Designing a minibinder against an AsmA-like protein

The target is an AsmA-like C-terminal domain-containing protein from Bacteroidota, or possibly one domain of it: MSNQFQDLLNALIKAKLPDINTAVPLAIRNRGLDPMINVTSGSQTIGSINLGICTADATASYVLQNLNGLSTLRINSLAITSIVAPKDGLSLHGTVQLNATVTSNLGIHLGGSFRAGCGFLKPSVGLGGNVTISSVSINATGDFDATIGNQICLTHIEISHPGLNYGGVNVNIDGLGIFNSLLHPLEGFILGLVKGPIISLIEGAVTPAINNALNGIFPQCTSLA

The starting binder has 63 residues: MSEEEKKEELKEKFEFFTAIAKGIAENMKEQIKEGNISKEQALKYLKSMFKGFFKEVEKILNE

In silico complex, binder last:
Amino acid sequence: MSNQFQDLLNALIKAKLPDINTAVPLAIRNRGLDPMINVTSGSQTIGSINLGICTADATASYVLQNLNGLSTLRINSLAITSIVAPKDGLSLHGTVQLNATVTSNLGIHLGGSFRAGCGFLKPSVGLGGNVTISSVSINATGDFDATIGNQICLTHIEISHPGLNYGGVNVNIDGLGIFNSLLHPLEGFILGLVKGPIISLIEGAVTPAINNALNGIFPQCTSLA
Amino acid sequence: MSEEEKKEELKEKFEFFTAIAKGIAENMKEQIKEGNISKEQALKYLKSMFKGFFKEVEKILNE
């Protein structure tokens, strides 16, 4: 026999999905996540060689900023996947699963400087470009709480285990002038930052925004049929 | 060290050195024009860089 409480609670969530999809982009913008002005910055030596009189190196001082596009996130589904009902009949708990899509590409601006050389001859050039992350989706799990009385009330949903997926990453560096032959190693380093720490940053930043939006929608109640 | 590891390391060092040397030589042209270094100083510096590079190549080949 199907779980009647699960069906009722899932119908309630489905009925509120439009309101959730209004609230989530607003929460993302209100939390400063679109644009996210400061994404990461740092310094990276992308090559070196000991020439005796000096160590020749090439160092990027990079700034990744103005992450945009996260407010186009739309939740495709949010559903209860398991339910536990204590024998006292007053509460329900269990798990949820969320699937969402970021409907635009994510964009990040690359700036800074690039310096390479040896000893007193270390010319520098400006560093500029952009990063695009395409076909972004989020799959997450979480928990819910509900109460049973004259009505069944879904009181809380919390997402806790995000997984961000993407179709591709494009790194476009405007050029390095006299050091253009070093573009490939630099592109590789930036690509690594995106696929690792920046994806993790996005996962960690988006989860509280989704939960903030859910806290503004729930509790919601319906009649026991 | 395997012969394939030496080949790959030499390729990487040669590509990096070539990029640095090209960039430095282009900058030296401007520095000489502005009077910040002499042609003699620039040549001496380039000779030292290439000497250091060949020493590094020799080191890799002996690994």

The site is largely hydrophobic. One part is formed by target strand residues Gly47 to Asn50 and Ala56 to Ala58, with Leu51 and Ile53 in the loop between them. Another runs from target Ala116 and Gly117 into a loop bearing Phe120, Leu121 and Pro123, and a further loop supplies Ile178, Phe179, Ser181 and Leu182. The binder meets this surface with two helices.

All structures and binding changes here are computed from predicted interfaces, not measured. Each variant is made from the incumbent, the best design so far, and compared with it. Changes are always in the binder.

1. With Glu15→Asp and Phe54→Leu, predicted binding is about the same. Neither position, in the first and second helix respectively, touches the target steadily before or after. The changes preserve an acid and a hydrophobic side chain, and the starting design remains the incumbent.

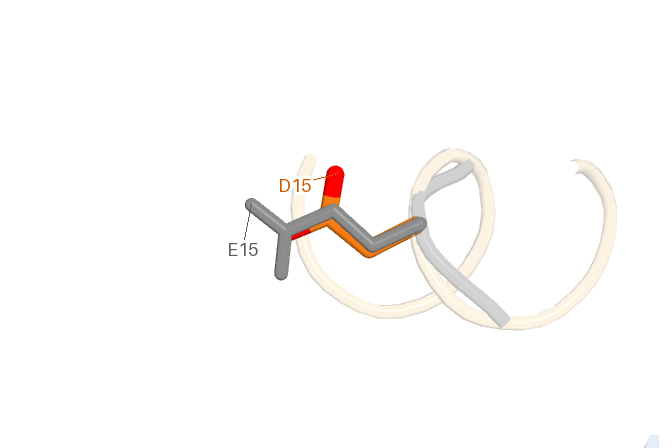
Glu15→Asp, with no target residue near enough to draw; close-ups show the old side chain in gray, the new in orange and target residues in blue. Throughout, dashed lines are the polar contacts of just the one model drawn; the discussion ignores those that don't recur across predictions.

2. Phe16→Leu leaves predicted binding essentially unchanged. In the first helix, the phenylalanine lies against target Gly47, Ser48, Ile49, Asp57, Ala58 and Leu182. The smaller leucine keeps all but Asp57 and Ala58, while binder Ile20 picks up target Asp57. The aromatic ring seems dispensable, but the change is not adopted.

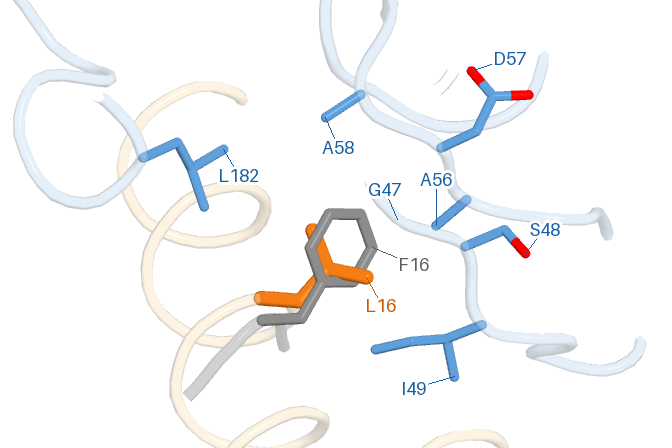
Phe16→Leu beside target Gly47 to Ile49, Ala56 to Ala58 and Leu182.

3. The Phe16→Met variant is predicted to bind worse and is dropped. It cannot be placed reliably on the target, so its contacts are unknown. Methionine is hydrophobic too, but its flexible, unbranched chain may fit against the target strands less well than phenylalanine or leucine.

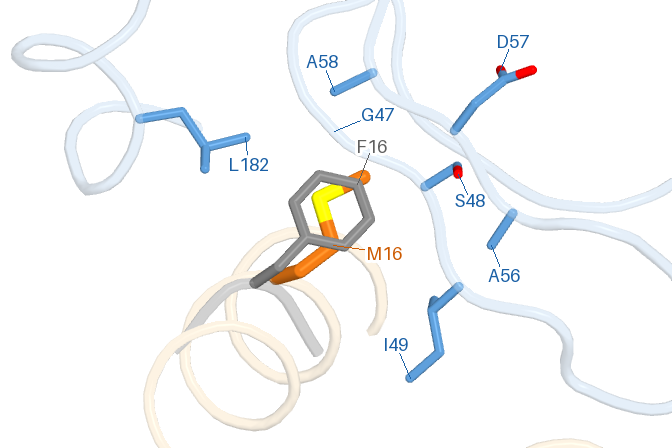
Phe16→Met with target Gly47 to Ile49, Ala56 to Ala58 and Leu182.

4. Phe17→Leu and Ala19→Ser together weaken predicted binding and are discarded. In the incumbent's first helix, Phe17 rests on target Leu51 and Ala19 on target Leu182. Shrinking one side chain and making the other polar could erode these hydrophobic contacts, but the variant's position is uncertain and neither change can be singled out.

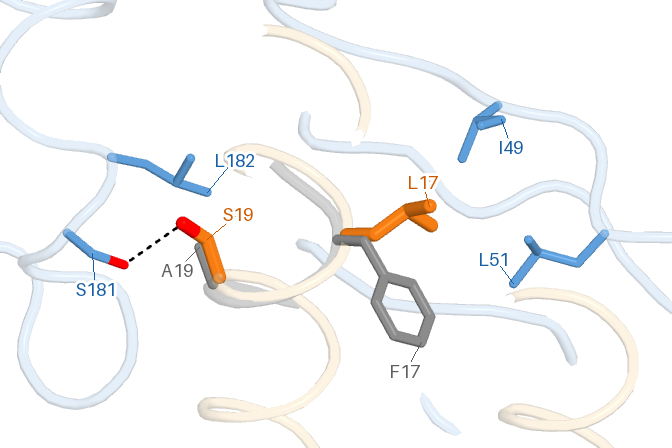
Phe17→Leu and Ala19→Ser near target Ile49, Leu51, Ser181 and Leu182.

5. After Gly23→Tyr, predicted binding is weaker. This first-helix glycine only grazes target Ile178 and Phe179, and the variant yields no dependable bound structure. The helix may pass too close to the target loop to admit a large ring. Glycine stays.

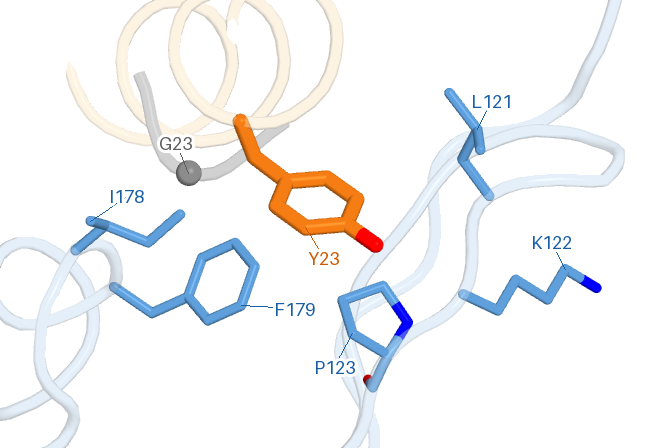
Gly23→Tyr among target Leu121, Lys122, Pro123, Ile178 and Phe179.

6. The variant carrying Phe17→Asp and Gly23→Asn is predicted to bind far worse and is set aside. With no trustworthy placement, the explanation rests on chemistry. Aspartate puts a charge, costly to bury, where phenylalanine met target Leu51, and asparagine adds polar bulk near target Ile178 and Phe179. Either or both could be responsible.

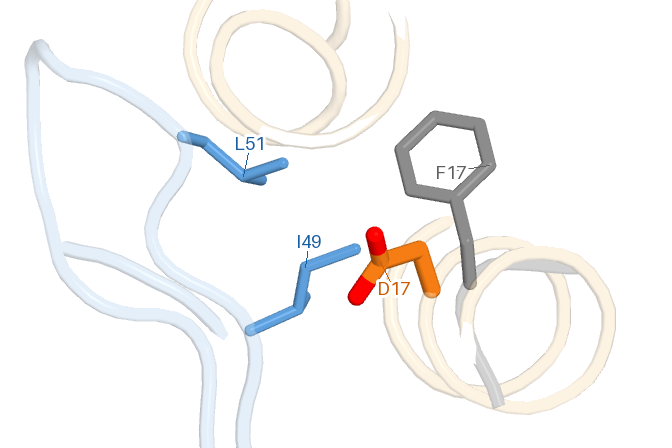
Phe17→Asp near target Ile49 and Leu51, with the variant superimposed on the earlier design's pose.

7. Lys13→Met makes little difference to predicted binding and is not kept. The lysine, in the first helix, hydrogen-bonds to the backbone of target Ser48 and leans on target Ile49. Methionine retains only the Ile49 contact, and binder Glu56 loses its own contact with that residue. The hydrogen bond does not appear essential.

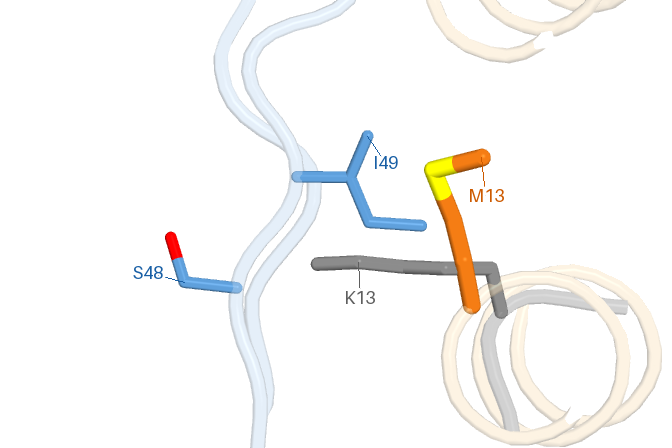
Lys13→Met next to target Ser48 and Ile49.

8. Gly52→Ile gives weaker predicted binding, so the incumbent stands. The binder's glycine, in the second helix, just brushes target Asn50 and Leu51. A bulky, branched side chain may hold the helix away from that loop, although the modelled complex is too uncertain to show it.

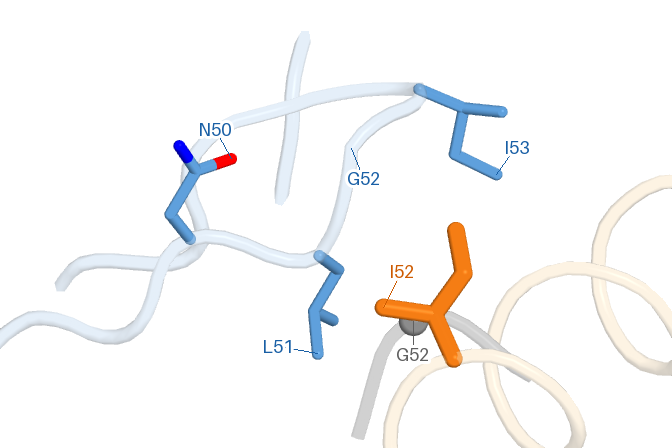
Binder Gly52→Ile facing target Asn50, Leu51, Gly52 and Ile53.

9. With Phe16→Gln, the design is predicted to bind far worse and is rejected. No reliable binding arrangement emerges. An amide between target Ile49 and Leu182 would probably give up hydrogen bonds to water without replacing them. Together with the leucine and methionine results, this suggests that binder position 16 needs both a nonpolar side chain and a suitable shape.

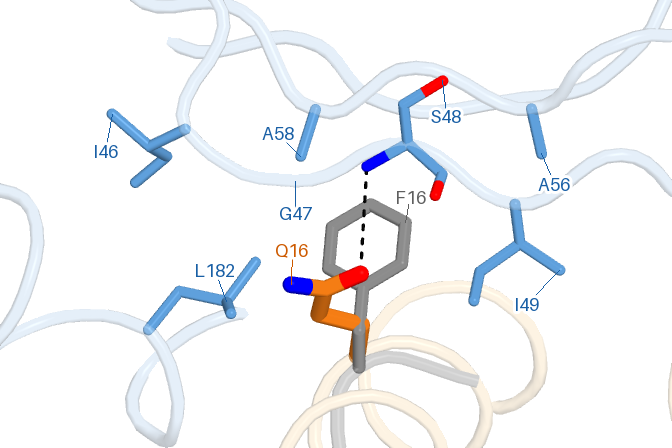
Phe16→Gln with target Ile46 to Ile49, Ala56, Ala58 and Leu182.

10. Phe16→Leu and Asn27→Lys together strengthen predicted binding, and this variant becomes the incumbent. Binder Leu16 again covers target Gly47, Ser48, Ile49 and Leu182. Farther along the first helix, position 27 trades target Pro123 for Leu121, which suits the hydrocarbon stretch of lysine. Binder Glu15 gains a backbone hydrogen bond to target Ser181, while binder Phe17 and Ala19 reach target Ile49 and Phe179 respectively. In exchange, binder Lys13 and Phe53 stop packing against target Ile49, and binder Tyr45 loses its hydrogen bond to the backbone of target Cys118. Since Phe16→Leu alone is neutral, the gain probably depends on the lysine, by itself or with the leucine.

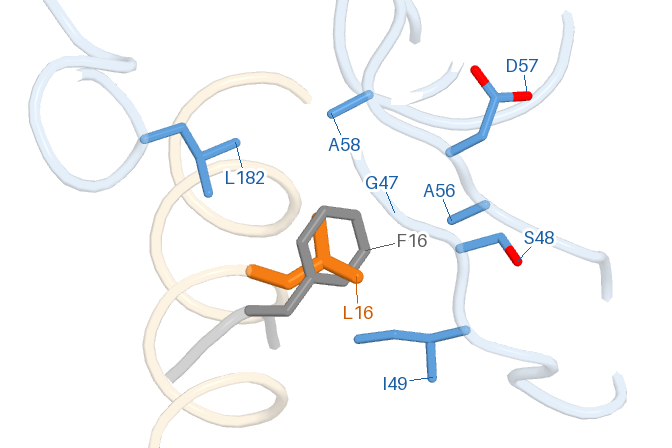
Phe16→Leu amid target Gly47 to Ile49, Ala56 to Ala58 and Leu182.

11. Combining Met28→Ile with Glu56→Lys gives a design predicted to bind worse, and neither is retained. Binder position 28 touches target Leu121 with either side chain, but Lys56, in the second helix, scarcely reaches target Ile49, where the glutamate rested. Binder Phe17 and Lys22 lose target Ile49 and Ile178 respectively, and new contacts from binder Lys13 and Ile20 apparently do not compensate. Looser packing or the reversed charge at position 56 may matter, but the two changes are not separated.

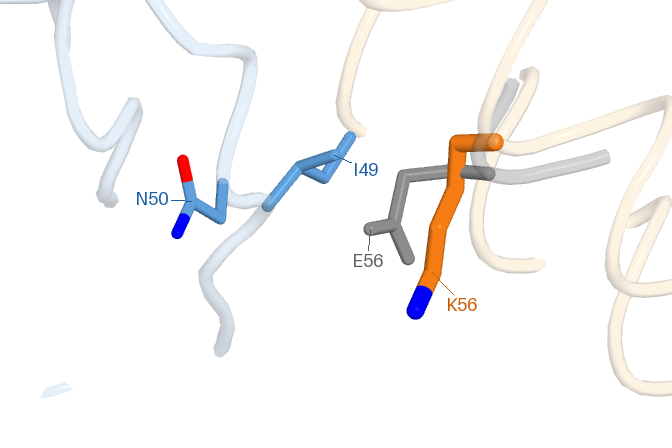
Glu56→Lys beside target Ile49 and Asn50.

12. For Ile24→Met, predicted binding holds about level. Both side chains reach from the first helix to target Gly117 and Leu121. Methionine adds target Cys118, while binder Lys22 loses target Ile178, so gain and loss may cancel. Isoleucine stays.

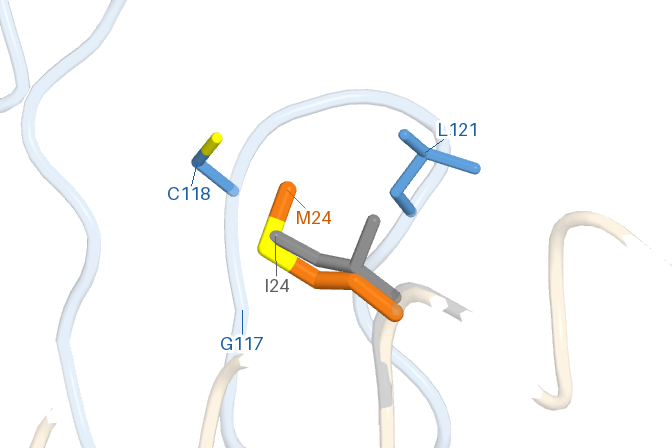
Ile24→Met with target Gly117, Cys118 and Leu121.

13. With Ala19→Leu and Lys27→Glu, predicted binding is weaker, and the incumbent is unchanged. Both new side chains add contacts: Leu19 with target Phe114 and Glu27 with target Pro123. Binder Ile37, Tyr45 and Phe53 gain interactions too. However, binder Glu15, Leu16 and Lys22 lose their respective links to target Ser181, Leu182 and Ile178. The larger residue at 19 may push that loop away, or an acid may suit position 27 poorly. Added contacts do not guarantee a better prediction.

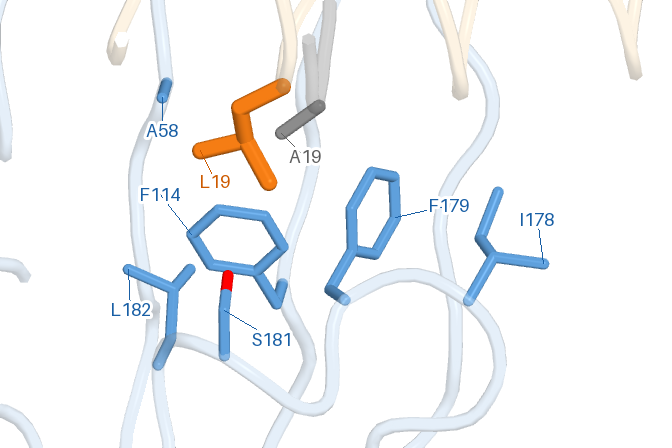
Ala19→Leu among target Ala58, Phe114, Ile178, Phe179, Ser181 and Leu182.

14. Glu15→Asp paired with Ile20→Lys makes predicted binding much weaker, and the pair is dropped. In the incumbent, Ile20 nestles against target Ile49, Ala56 and Asp57; the variant has no well-defined position. Burying a charged lysine there is the likelier cause, since variant 1 carries Glu15→Asp without evident harm.

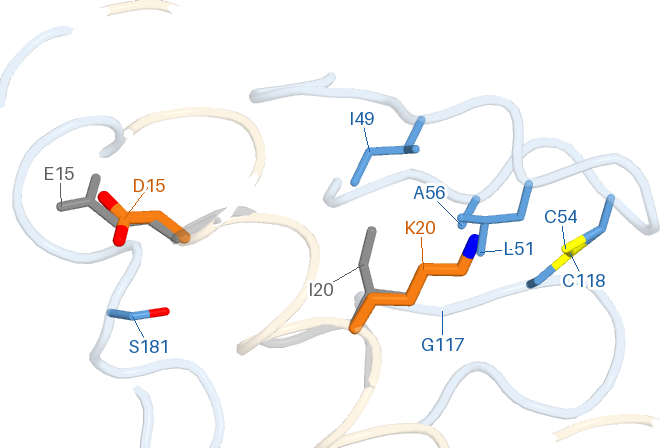
Ile20→Lys and Glu15→Asp overlaid on the earlier design's pose, with target residues including Ile49, Leu51, Ala56, Gly117 and Ser181.

15. The Glu56→Asp variant is predicted to bind worse and is not adopted. Aspartate keeps the charge but is one methylene shorter, and it hardly meets target Ile49. Binder Lys13 also exchanges its hydrogen bond to target Ser48 for contact with Ile49. Negative charge alone seems insufficient at binder position 56, where neither aspartate nor lysine reproduces glutamate's packing.

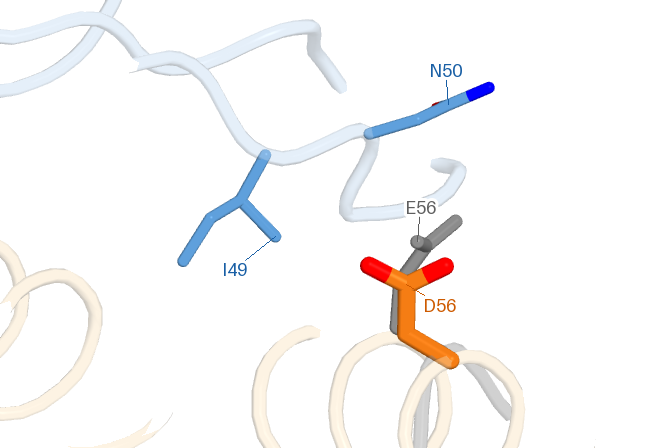
Glu56→Asp near target Ile49 and Asn50.

16. On its own, Glu15→Asp yields stronger predicted binding and is carried forward. Aspartate keeps the backbone hydrogen bond to target Ser181 and also packs against that serine, while binder Lys13 loses its hydrogen bond to target Ser48. The short polar side chain may fit more snugly beside the serine. In variant 1, position 15 has no steady target contact, which could explain why no benefit appears there, although Phe54→Leu complicates the comparison.

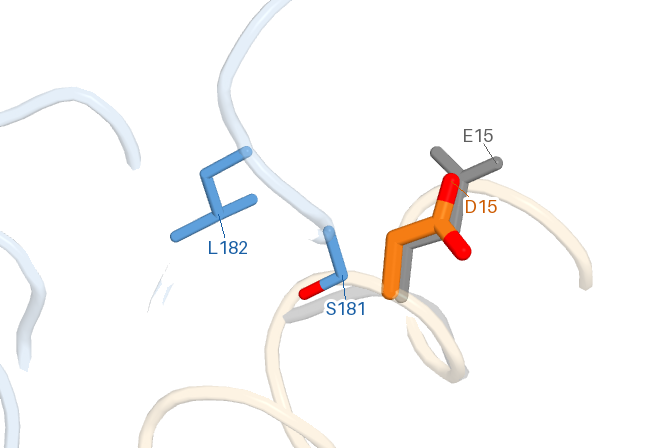
Glu15→Asp beside target Ser181 and Leu182.

17. Following Lys39→Glu, the design is predicted to bind worse, so lysine is retained. This second-helix position makes no steady target contact in either form, yet binder Phe17 loses target Leu51 and binder Met28 loses target Leu121. The charge reversal may act indirectly; the contacts do not show how.

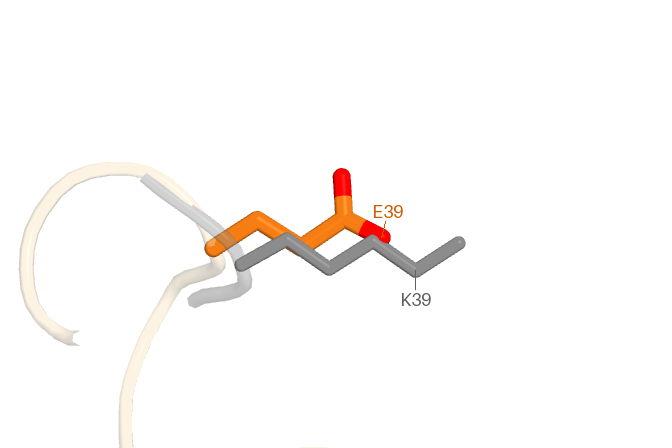
Lys39→Glu, with no target residue close enough to show.

18. Lys13→Leu is predicted to bind better and becomes the incumbent. By this stage the lysine has no hydrogen bond to target Ser48 and only skims Ser48 and Ile49. Leucine settles against target Ile49, plausibly a better match for that nonpolar side chain. Methionine makes the same contact without benefit in variant 7, but it differs in shape and replaces a lysine that is still engaged.

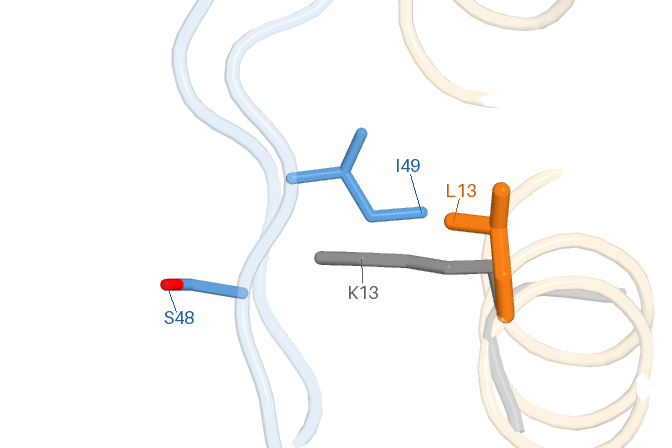
Lys13→Leu next to target Ser48 and Ile49.

The best design overall is variant 18, which carries Lys13→Leu, Glu15→Asp, Phe16→Leu and Asn27→Lys. It is predicted to bind far better than the start, and its interface is modelled with confidence.

Its sequence is: MSEEEKKEELKELFDLFTAIAKGIAEKMKEQIKEGNISKEQALKYLKSMFKGFFKEVEKILNE

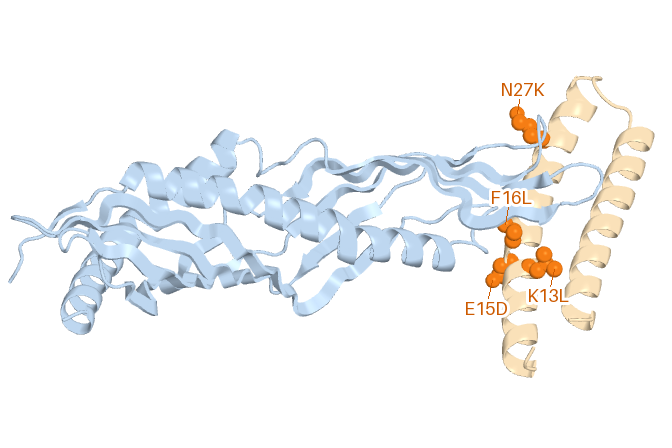
The whole final complex, with the target in pale blue, the binder in pale orange and side chains that differ from the start as orange spheres.

Against this target, the predictions favor a hydrophobic face on the binder's first helix. Binder Leu13, Leu16, Phe17 and Ile20 gather around target Ile49, with leucine or phenylalanine both acceptable at 16. Binder Ile24, for which methionine also serves, joins Lys27 and Met28 on target Leu121. Along the target loop from Ile178 to Leu182, the favored binder residues are short: Asp15, Ala19 and Gly23. From the second helix, Tyr45 and Ser48 meet target Ile53, though neither is varied, and glutamate at 56 reaches target Ile49.

The predictions disfavor methionine or glutamine at binder position 16, bulk in place of Gly23 or Gly52, a shorter acid at 56 and glutamate at 39. On the less certain evidence of paired changes, they also argue against charges at 17 or 20, a large side chain at 19 and an acid at 27.